# Pairing a nanobody loop with the edge of PqqD

An exposed strand beside a helix poses two chemical problems at once. The strand offers backbone groups that need hydrogen-bond partners, while the seam between strand and helix offers greasy side chains bordered by charged ones. A binder has to cover that seam without burying polar groups it cannot satisfy.

The target here is coenzyme PQQ synthesis protein D (PqqD) from Bacillota, and the binder is a 121-residue nanobody. All structures and binding verdicts are computed, and none has been checked by experiment.

Target sequence: MKKAEGYVIRKLEEEYVLIPCGERAEEMNETISLSETAGFIYINADKADSTEELAGLVAEEYDVPKSEVLEDVKAVVKTLQQKGILL

Starting nanobody: EVQLVESGGGTVQPGGSLRLSCEVSGTSFRILAMGWDRQAPGKQRELVATITTSGSIEYADSVKGRFAISRDKDKNTVYLEMNNLKPEDTAVYYCDVRYTVDDEFVRFRSWGQGTQVTVSS

Predicted complex (target, then binder):
Amino acid sequence: MKKAEGYVIRKLEEEYVLIPCGERAEEMNETISLSETAGFIYINADKADSTEELAGLVAEEYDVPKSEVLEDVKAVVKTLQQKGILL
Amino acid sequence: EVQLVESGGGTVQPGGSLRLSCEVSGTSFRILAMGWDRQAPGKQRELVATITTSGSIEYADSVKGRFAISRDKDKNTVYLEMNNLKPEDTAVYYCDVRYTVDDEFVRFRSWGQGTQVTVSS
């Protein structure tokens, strides 16, 4: 899955922050916080061609069955796509 | 998409009062907290007041006892009552909203365009 241009990601304590940069930073009055799991999803989104494949990467990383994370991965991807953060 | 509209700014004399309001509108969002930041010329933006949906309230030390924050959850609106205004309160005041869309894995914090408050004789 493709990531939109104009974000950098930083880990702060127990969560991630997407920081707009370049032209996006001049236009946005908003910041985005991601849980540890949502940050992993964003970081690895370009390594998967589908939400199911991405859920497989999450399941492997956290050593849990894919069925336990699939709905959470779908929710995160949907939110990031609706906000134009993932394409 | 979420939109924030601030109002209530203006010019007043020292000791005067103003009431700021900010209405949050849009589709498919849930408020976590609302508040106010301010930025004076040549200074960094600072938190003035915040109120959570659970009712917890915090103020900057410089405004305690003079400012009061409240919200109307039916209108998704936050208010700032500013009393005994001083020249050092002169700043652009920004509505500051924390919200989520679907679940709490992804959280957003958004600011409005701001409303000018000027305290001068």
């Amino acid at each position: 899955m493709k990531k939109a241009e104009g974000y950098v990601i930083r880990k702060l304590e127990e969560e991630y922050v997407l920081i707009p940069c370049g032209e996006r930073a001049e236009e946005m009055n908003e910041t985005i916080s991601l849980s540890e799991t949502a940050g992993f999803i964003y970081i690895n989104a370009d390594k998967a061609d589908s939400t199911e494949e991405l859920a497989g990467l999450v399941a492997e990383e956290y050593d849990v069955p894919k069925s336990e994370v699939l709905e959470d991965v779908k929710a995160v991807v949907k939110t990031l796509q609706q906000k134009g953060i993932l394409l | 998409e979420v939109q924030l509209v601030e109002s209530g700014g203006g010019t007043v004399q020292p000791g005067g009062s103003l009431r700021l309001s900010c209405e949050v509108s849009g589709t498919s969002f849930r408020i976590l907290a609302m508040g106010w930041d301010r930025q004076a010329p040549g200074k960094q933006r600072e938190l003035v007041a915040t109120i959570t949906t659970s009712g917890s309230i915090e103020y900057a030390d410089s405004v305690k006892g003079r400012f009061a924050i409240s919200r109307d959850k039916d209108k998704n609106t936050v208010y700032l009552e500013m009393n005994n205004l001083k020249p050092e309160d002169t700043a652009v005041y920004y509505c500051d909203v924390r919200y989520t869309v679907d679940d709490e894995f992804v959280r957003f914090r958004s600011w409005g365009q701001g409303t000018q408050v000027t305290v001068s004789s």

Numbering runs sequentially along each chain and follows no antibody scheme. In the starting model, the nanobody's CDR3 loop and the framework just beyond it pair with the backbone of PqqD's Asn29, Thr31, Ser33 and Ser35, while loop side chains reach the helix carrying Val76, Thr79 and Lys83.

Each candidate is made from the template, meaning the best design so far, and compared with it. Replacements are always in the nanobody, and in CDR3 unless stated otherwise.

## 1. V101Q and F108L

Val101 only grazes PqqD's Thr79 and Gln82, while Phe108 rests against Glu30, Ile32, Thr79 and Lys83. The candidate scores far below the starting design, which remains the template. Gln101 stays peripheral and Leu108 loses Thr79, suggesting that leucine spans the seam less well than the ring.

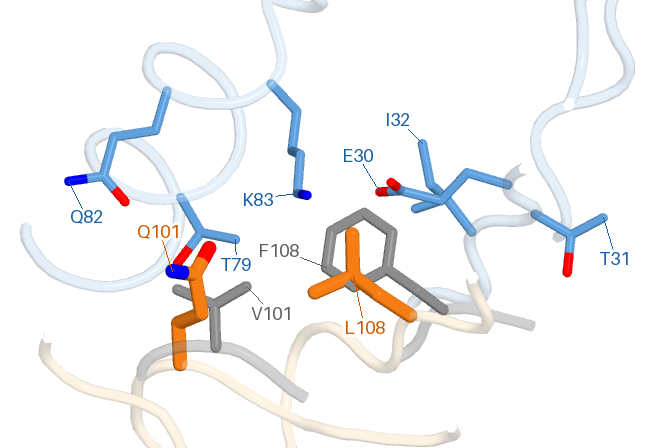
F108L and V101Q near PqqD's Ile32, Thr79 and Lys83, with old side chains gray, new ones orange and target residues blue. These views use one predicted model apiece and draw its polar contacts as dashes; the text goes by what most predictions agree on, which may be fewer bonds.

## 2. F105D and R109H

Phe105 lies against the target's Asp72 and Val76 and pairs with the backbone of Ser35; Arg109 pairs with that of Thr31. This candidate is predicted to bind better and becomes the template. Both backbone bonds survive, and Asp105 adds a side-chain hydrogen bond to Ser35. That polar contact may outweigh the lost ring, though His109 could also contribute.

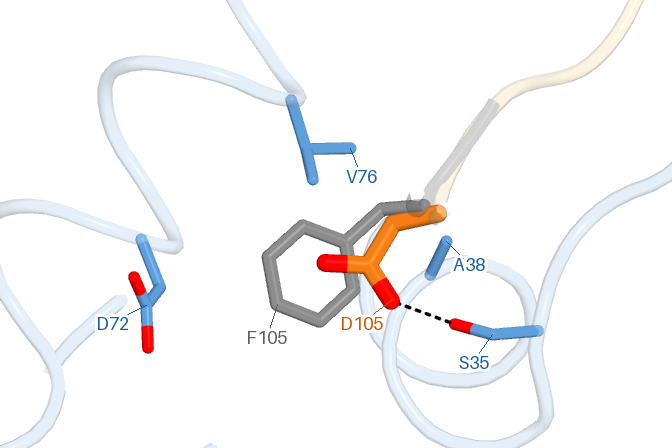
F105D beside PqqD's Ser35, Asp72 and Val76.

## 3. D102Y, V106R and H109K

Asp102 brushes the target's Ala75 and Thr79, Val106 nestles among Leu34, Val76, Thr79 and Leu80, and His109 pairs with Thr31. The candidate underperforms badly in silico, with no reliable pose. Putting arginine's charge into a largely hydrophobic pocket is a plausible cause, although the other replacements cannot be excluded.

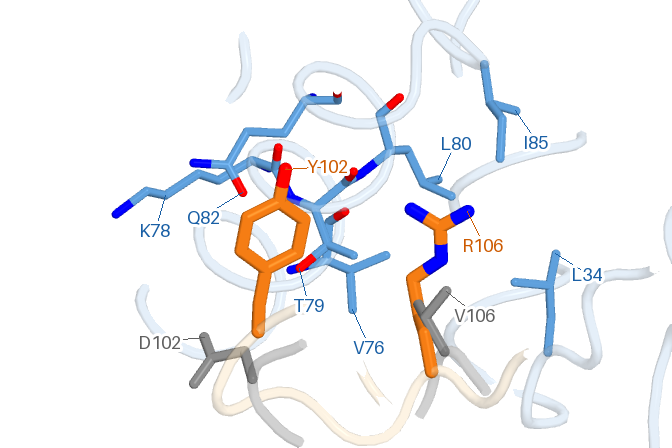
V106R and D102Y laid onto the template's pose, near PqqD's Leu34, Val76, Thr79 and Leu80.

## 4. D105E, V106M and S110D

Asp105 bonds to the target's Ser35, Val106 occupies the pocket, and Ser110 hydrogen-bonds to Glu30. The modelled interface deteriorates sharply. Glu105 keeps the Ser35 bonds but packs less closely, and Met106 touches the same pocket residues. Asp110 trades Glu30 for a salt bridge with Lys83, and His109 loses its pairing with Thr31. Despite added contacts at Asp102 and Arg107, this end of the strand pairing seems to loosen.

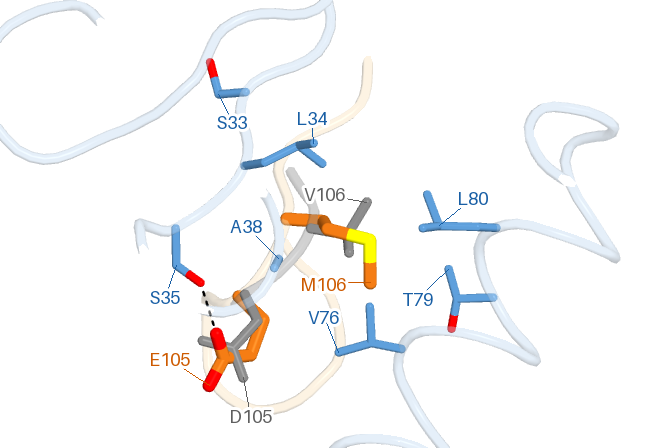
V106M and D105E near PqqD's Leu34, Ser35, Val76 and Leu80.

## 5. D105S and F108Y

Asp105 grips the target's Ser35, and Phe108 bridges strand and helix. Together these replacements are predicted to diminish binding greatly. Ser105 retains only the backbone bond, Tyr108 loses Glu30 and Thr79, and the nanobody's Val106 slips off Val76 and Leu80. The added hydroxyl may fit poorly, or the loop may miss its aspartate anchor.

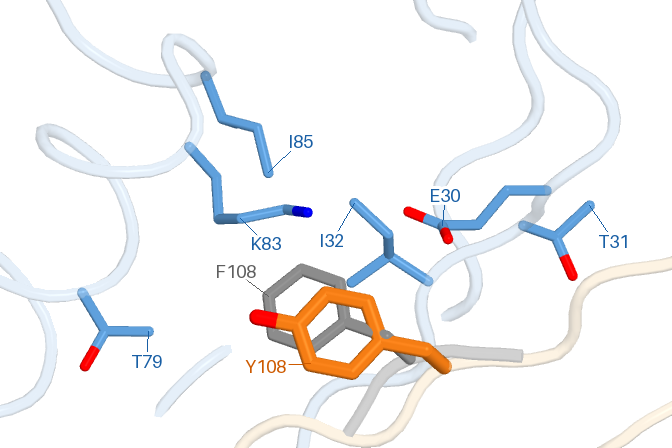
F108Y among PqqD's Glu30, Ile32, Thr79 and Lys83.

## 6. T53S, S56I and R107Q

Thr53 and Ser56, in CDR2, make no lasting target contact. Arg107 pairs with PqqD's Ser33 and forms a salt bridge with Glu15. The candidate scores about level with the template, which is kept. The CDR2 positions stay uninvolved, and Gln107 preserves the backbone bond without the salt bridge, so that charge pair appears dispensable.

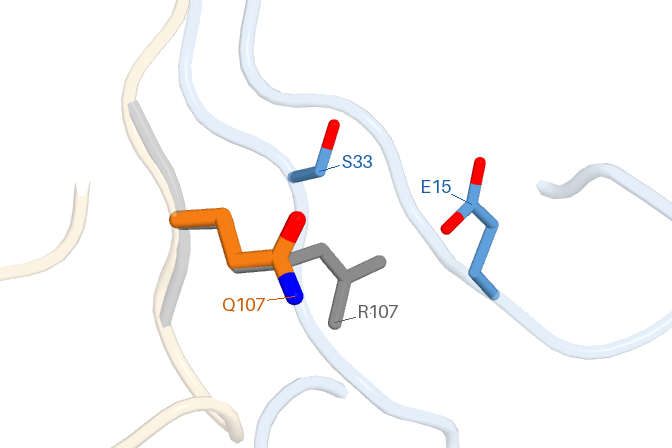
R107Q beside PqqD's Glu15 and Ser33.

## 7. D102N, D103T and R107Q

Asp102 and Asp103 only skim the target helix around Ala75, while Arg107 contacts Glu15 and Ser33. The candidate outperforms the template in silico and takes its place. Asn102 hydrogen-bonds to Thr79 and Gln82 and leans on Lys78, while Thr103 settles against Ala75 and Val76. R107Q made no evident difference in candidate 6, so the gain probably comes from these neutral side chains, which are easier to bury against the helix than carboxylates.

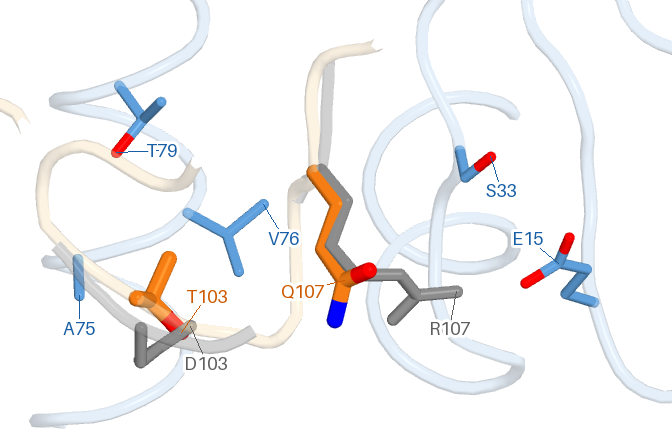
R107Q and D103T with PqqD's Glu15, Ser33, Ala75 and Val76.

## 8. Y99R, D105E and S110Y

Tyr99 hydrogen-bonds to the target's Glu30 and Lys83. Asp105 holds Ser35, now also touching Val76 and sitting near Asp72, and Ser110 bonds to Glu30. The result is predicted to bind much worse. Arg99 loses the tyrosine's bonds and brings positive charge close to Lys83, a likely penalty. Tyr110 keeps Glu30, but Glu105 leaves Val76 and the nanobody's Val106 loses Leu80.

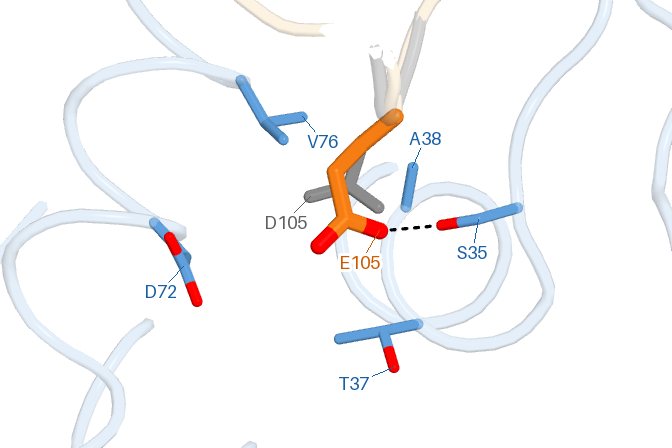
D105E near PqqD's Ser35, Asp72 and Val76.

## 9. Y99A, D105E and V106I

Tyr99 links the target's Glu30 and Lys83, Asp105 contacts Ser35 and Val76, and Val106 fills the pocket. The candidate scores below the template. Ala99 makes no lasting contact, Glu105 again lets go of Val76, and Ile106 reaches the same residues as valine. The missing tyrosine bonds could explain the decline, but no replacement is tested alone.

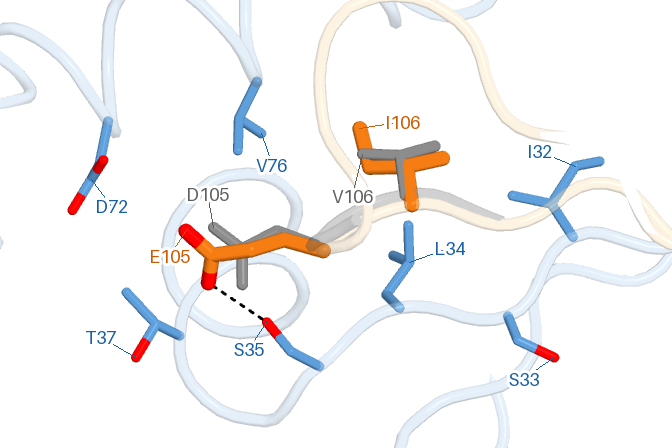
V106I and D105E near PqqD's Leu34, Ser35 and Val76.

## 10. Q107H and S110H

Gln107 pairs with the target's Ser33 backbone, and Ser110 bonds to Glu30. Predicted binding is essentially unchanged, so the template stays. Both interactions persist, and His110 additionally touches Asn29 and bonds to its backbone. These positions seem to have room for variation, though extra contact brings no clear benefit.

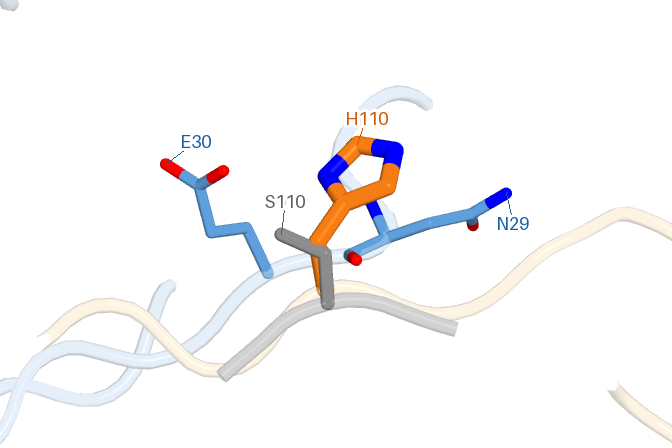
S110H beside PqqD's Asn29 and Glu30.

## 11. S54G and I57K

Ser54 and Ile57 belong to CDR2, and neither steadily touches PqqD. The modelled interface is about as good as before, and the template is retained. The new residues also stay clear of the target, consistent with CDR2 contributing little directly, although the nanobody's Asp105 drifts off Val76.

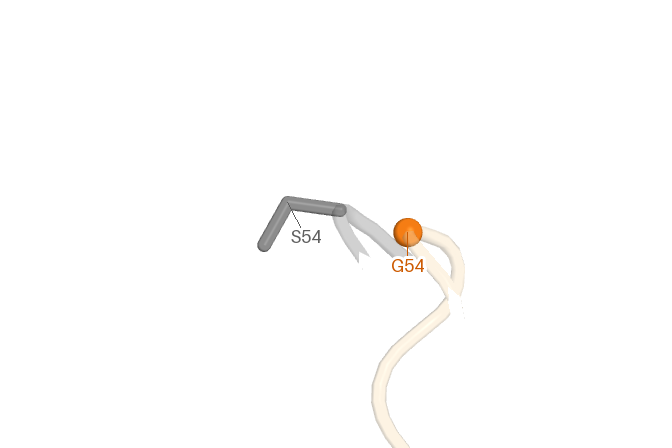
S54G, with no target residue close enough to be drawn.

## 12. V106R, Q107S and S110L

Val106 sits in the pocket, Gln107 pairs with the target's Ser33, and Ser110 bonds to Glu30. The candidate scores far below the template and yields no dependable pose. It shares Arg106 with candidate 3, strengthening the suspicion that the pocket cannot accommodate a long, charged side chain.

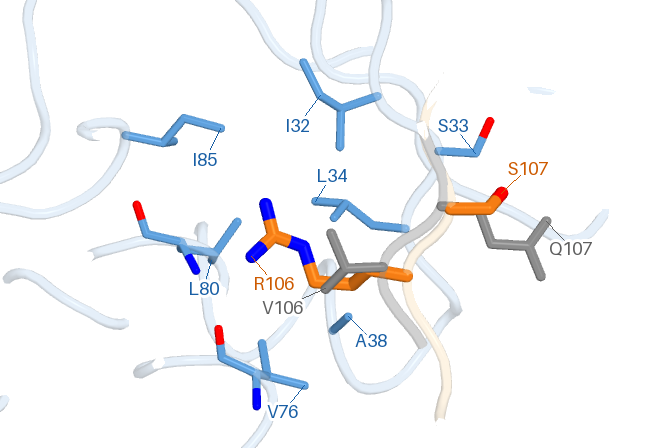
V106R and Q107S laid onto the template's pose, near PqqD's Ser33, Leu34, Val76 and Leu80.

## 13. V106L, F108N and H109L

Val106 and Phe108 cover the target's hydrophobic seam, and His109 pairs with Thr31. Predicted binding is greatly diminished, and the complex cannot be placed with confidence. With no contacts to inspect, one can only infer that a small polar asparagine covers Ile32 poorly, or that leucine's shape does not suit the pocket.

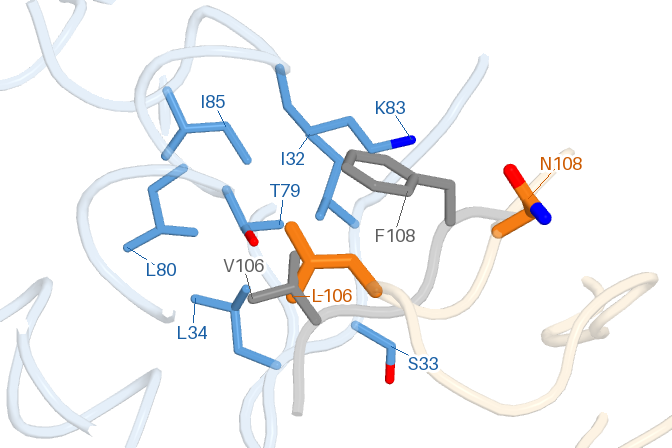
V106L and F108N near PqqD's Ile32, Leu34, Leu80 and Lys83.

## 14. Y99L, T103N and F108E

Tyr99 bonds to the target's Glu30 and Lys83, Thr103 touches Ala75 and Val76, and Phe108 covers Ile32. This combination underperforms severely in silico, leaving no trustworthy pose. Leucine cannot make the tyrosine's side-chain bonds, and Glu108 would put a carboxylate beside Ile32 and Glu30. Either could be costly.

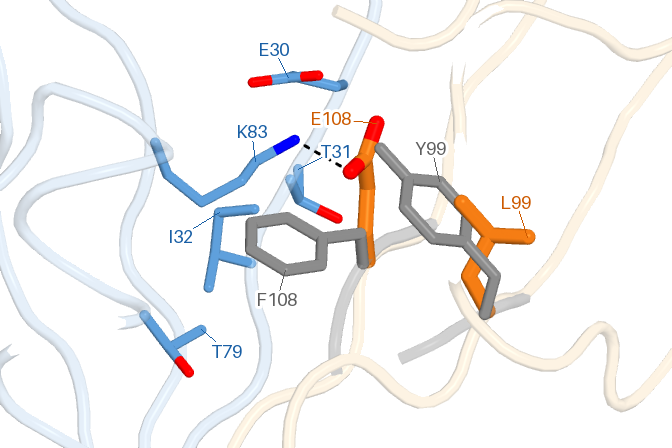
F108E and Y99L near PqqD's Glu30, Ile32 and Lys83.

## 15. T103W, D105K and S110D

Thr103 lies on the target helix, Asp105 holds Ser35, and Ser110 bonds to Glu30. The candidate is predicted to bind far worse, and its pose is uncertain. Tryptophan may crowd the helix, lysine cannot accept hydrogen bonds as aspartate does, and Asp110 could be repelled by Glu30. These effects cannot be separated.

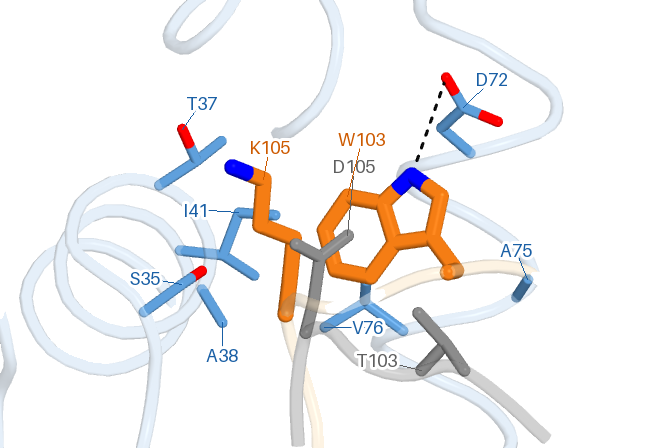
D105K and T103W near PqqD's Ser35, Asp72, Ala75 and Val76.

## 16. Y99W, Q107Y and F108H

Tyr99 bonds to the target's Glu30 and Lys83, Gln107 pairs with Ser33, and Phe108 spans the seam. The modelled interface deteriorates markedly. Tyr107 gains a hydrogen bond to Glu15, and His108 one to Glu30, but His108 loses Thr79 and Trp99 scarcely reaches Glu30. New polar bonds apparently cannot compensate for weaker contact with the helix.

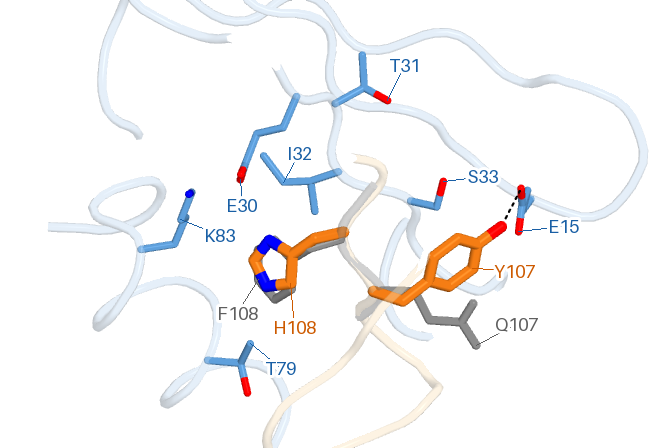
F108H and Q107Y near PqqD's Glu15, Glu30, Ile32 and Ser33.

## 17. V106F and H109L

Val106 touches the target's Leu34, Val76, Thr79 and Leu80, while His109 pairs with Thr31. The pair of replacements scores well below the template. Both positions keep their partners, but the nanobody's Thr103 loses Val76 and Phe108 loses Thr79. The bulky new ring may prop the loop away from the helix.

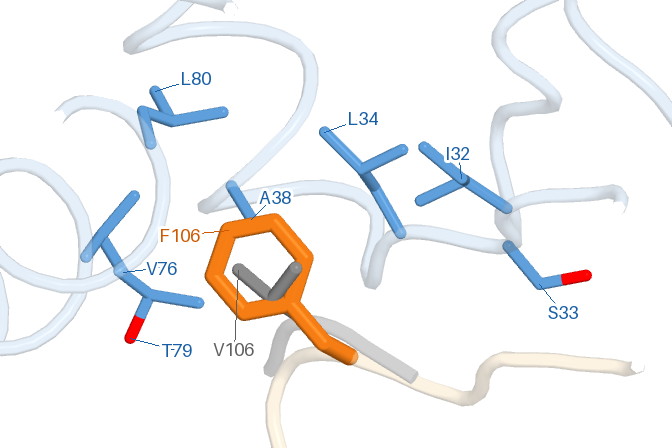
V106F among PqqD's Leu34, Val76, Thr79 and Leu80.

## 18. V106Q and H109S

Val106 supplies a compact hydrophobic plug, and His109 a backbone bond to the target's Thr31. The candidate is predicted to bind much worse. Ser109 keeps that bond, while Gln106 bonds to the Val76 backbone but loses Leu80. The nanobody's Asn102 and Thr103 also shed helix contacts, suggesting that a longer, polar plug unsettles the loop.

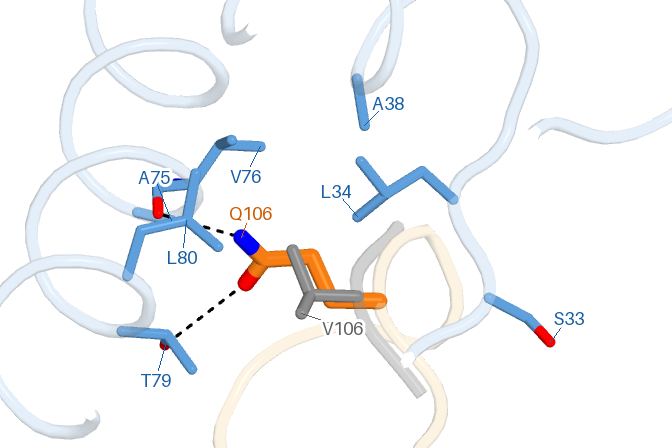
V106Q near PqqD's Leu34, Val76 and Leu80.

## 19. T103R and F108I

Thr103 rests on the target's Ala75 and Val76, and Phe108 on Glu30, Ile32, Thr79 and Lys83. The candidate underperforms the template in silico. Arg103 keeps threonine's partners, but Ile108 loses Ile32 and Thr79, and the nanobody's Tyr99 and Asn102 give up bonds to Glu30 and Gln82, respectively. Hydrophobicity alone seems not to replace the ring's breadth.

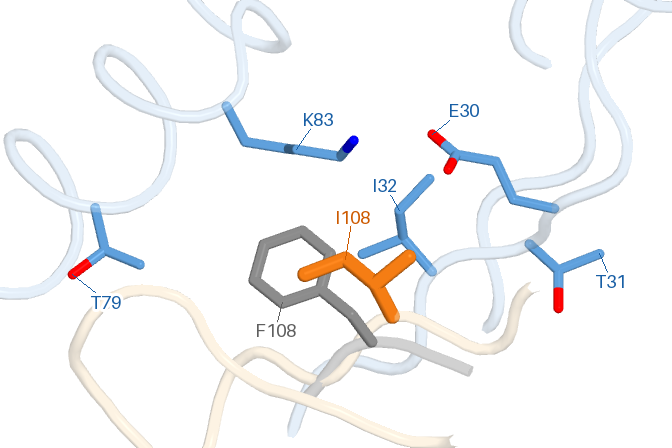
F108I near PqqD's Glu30, Ile32, Thr79 and Lys83.

## What PqqD asks of a binder

The best design is candidate 7, carrying D102N, D103T, F105D, R107Q and R109H. It is predicted to bind better than the starting nanobody, with moderate confidence in the modelled interface.

Final nanobody: EVQLVESGGGTVQPGGSLRLSCEVSGTSFRILAMGWDRQAPGKQRELVATITTSGSIEYADSVKGRFAISRDKDKNTVYLEMNNLKPEDTAVYYCDVRYTVNTEDVQFHSWGQGTQVTVSS

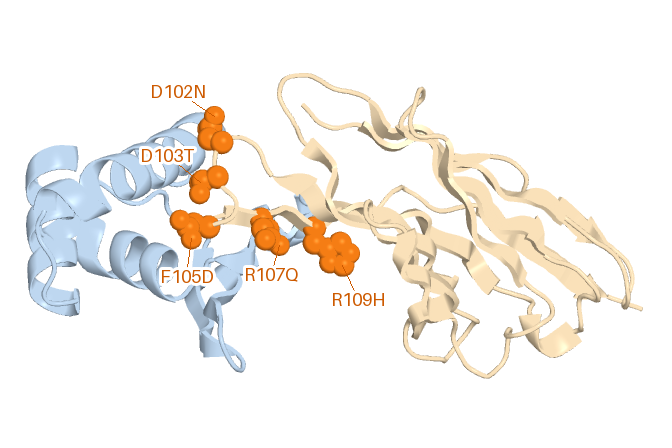
The final complex, with PqqD pale blue, the nanobody pale orange and side chains that differ from the start as orange spheres.

The predictions favor backbone pairing from nanobody positions 105, 107, 109 and 111 to PqqD's Ser35, Ser33, Thr31 and Asn29. Between these bonds, they favor compact Val106 in the pocket lined by Leu34, Val76, Thr79 and Leu80, and the plain ring of Phe108 across Ile32 and Thr79. Every candidate that alters either residue scores lower, although each also carries other replacements.

Around this core, the models prefer short polar side chains: Asn102 for the target's Thr79 and Gln82, Thr103 for Ala75 and Val76, and Asp105 for Ser35. Tyr99 appears worth keeping for its bonds to Glu30 and Lys83. Position 107 and the sampled CDR2 sites look more permissive, and position 110 accepts serine or histidine.

The predictions argue against charge, polarity or extra bulk at 106, smaller or more polar residues at 108, longer side chains at 105, and aspartate at 110. Above all, they disfavor new contacts that come at the cost of a close fit between strand and helix.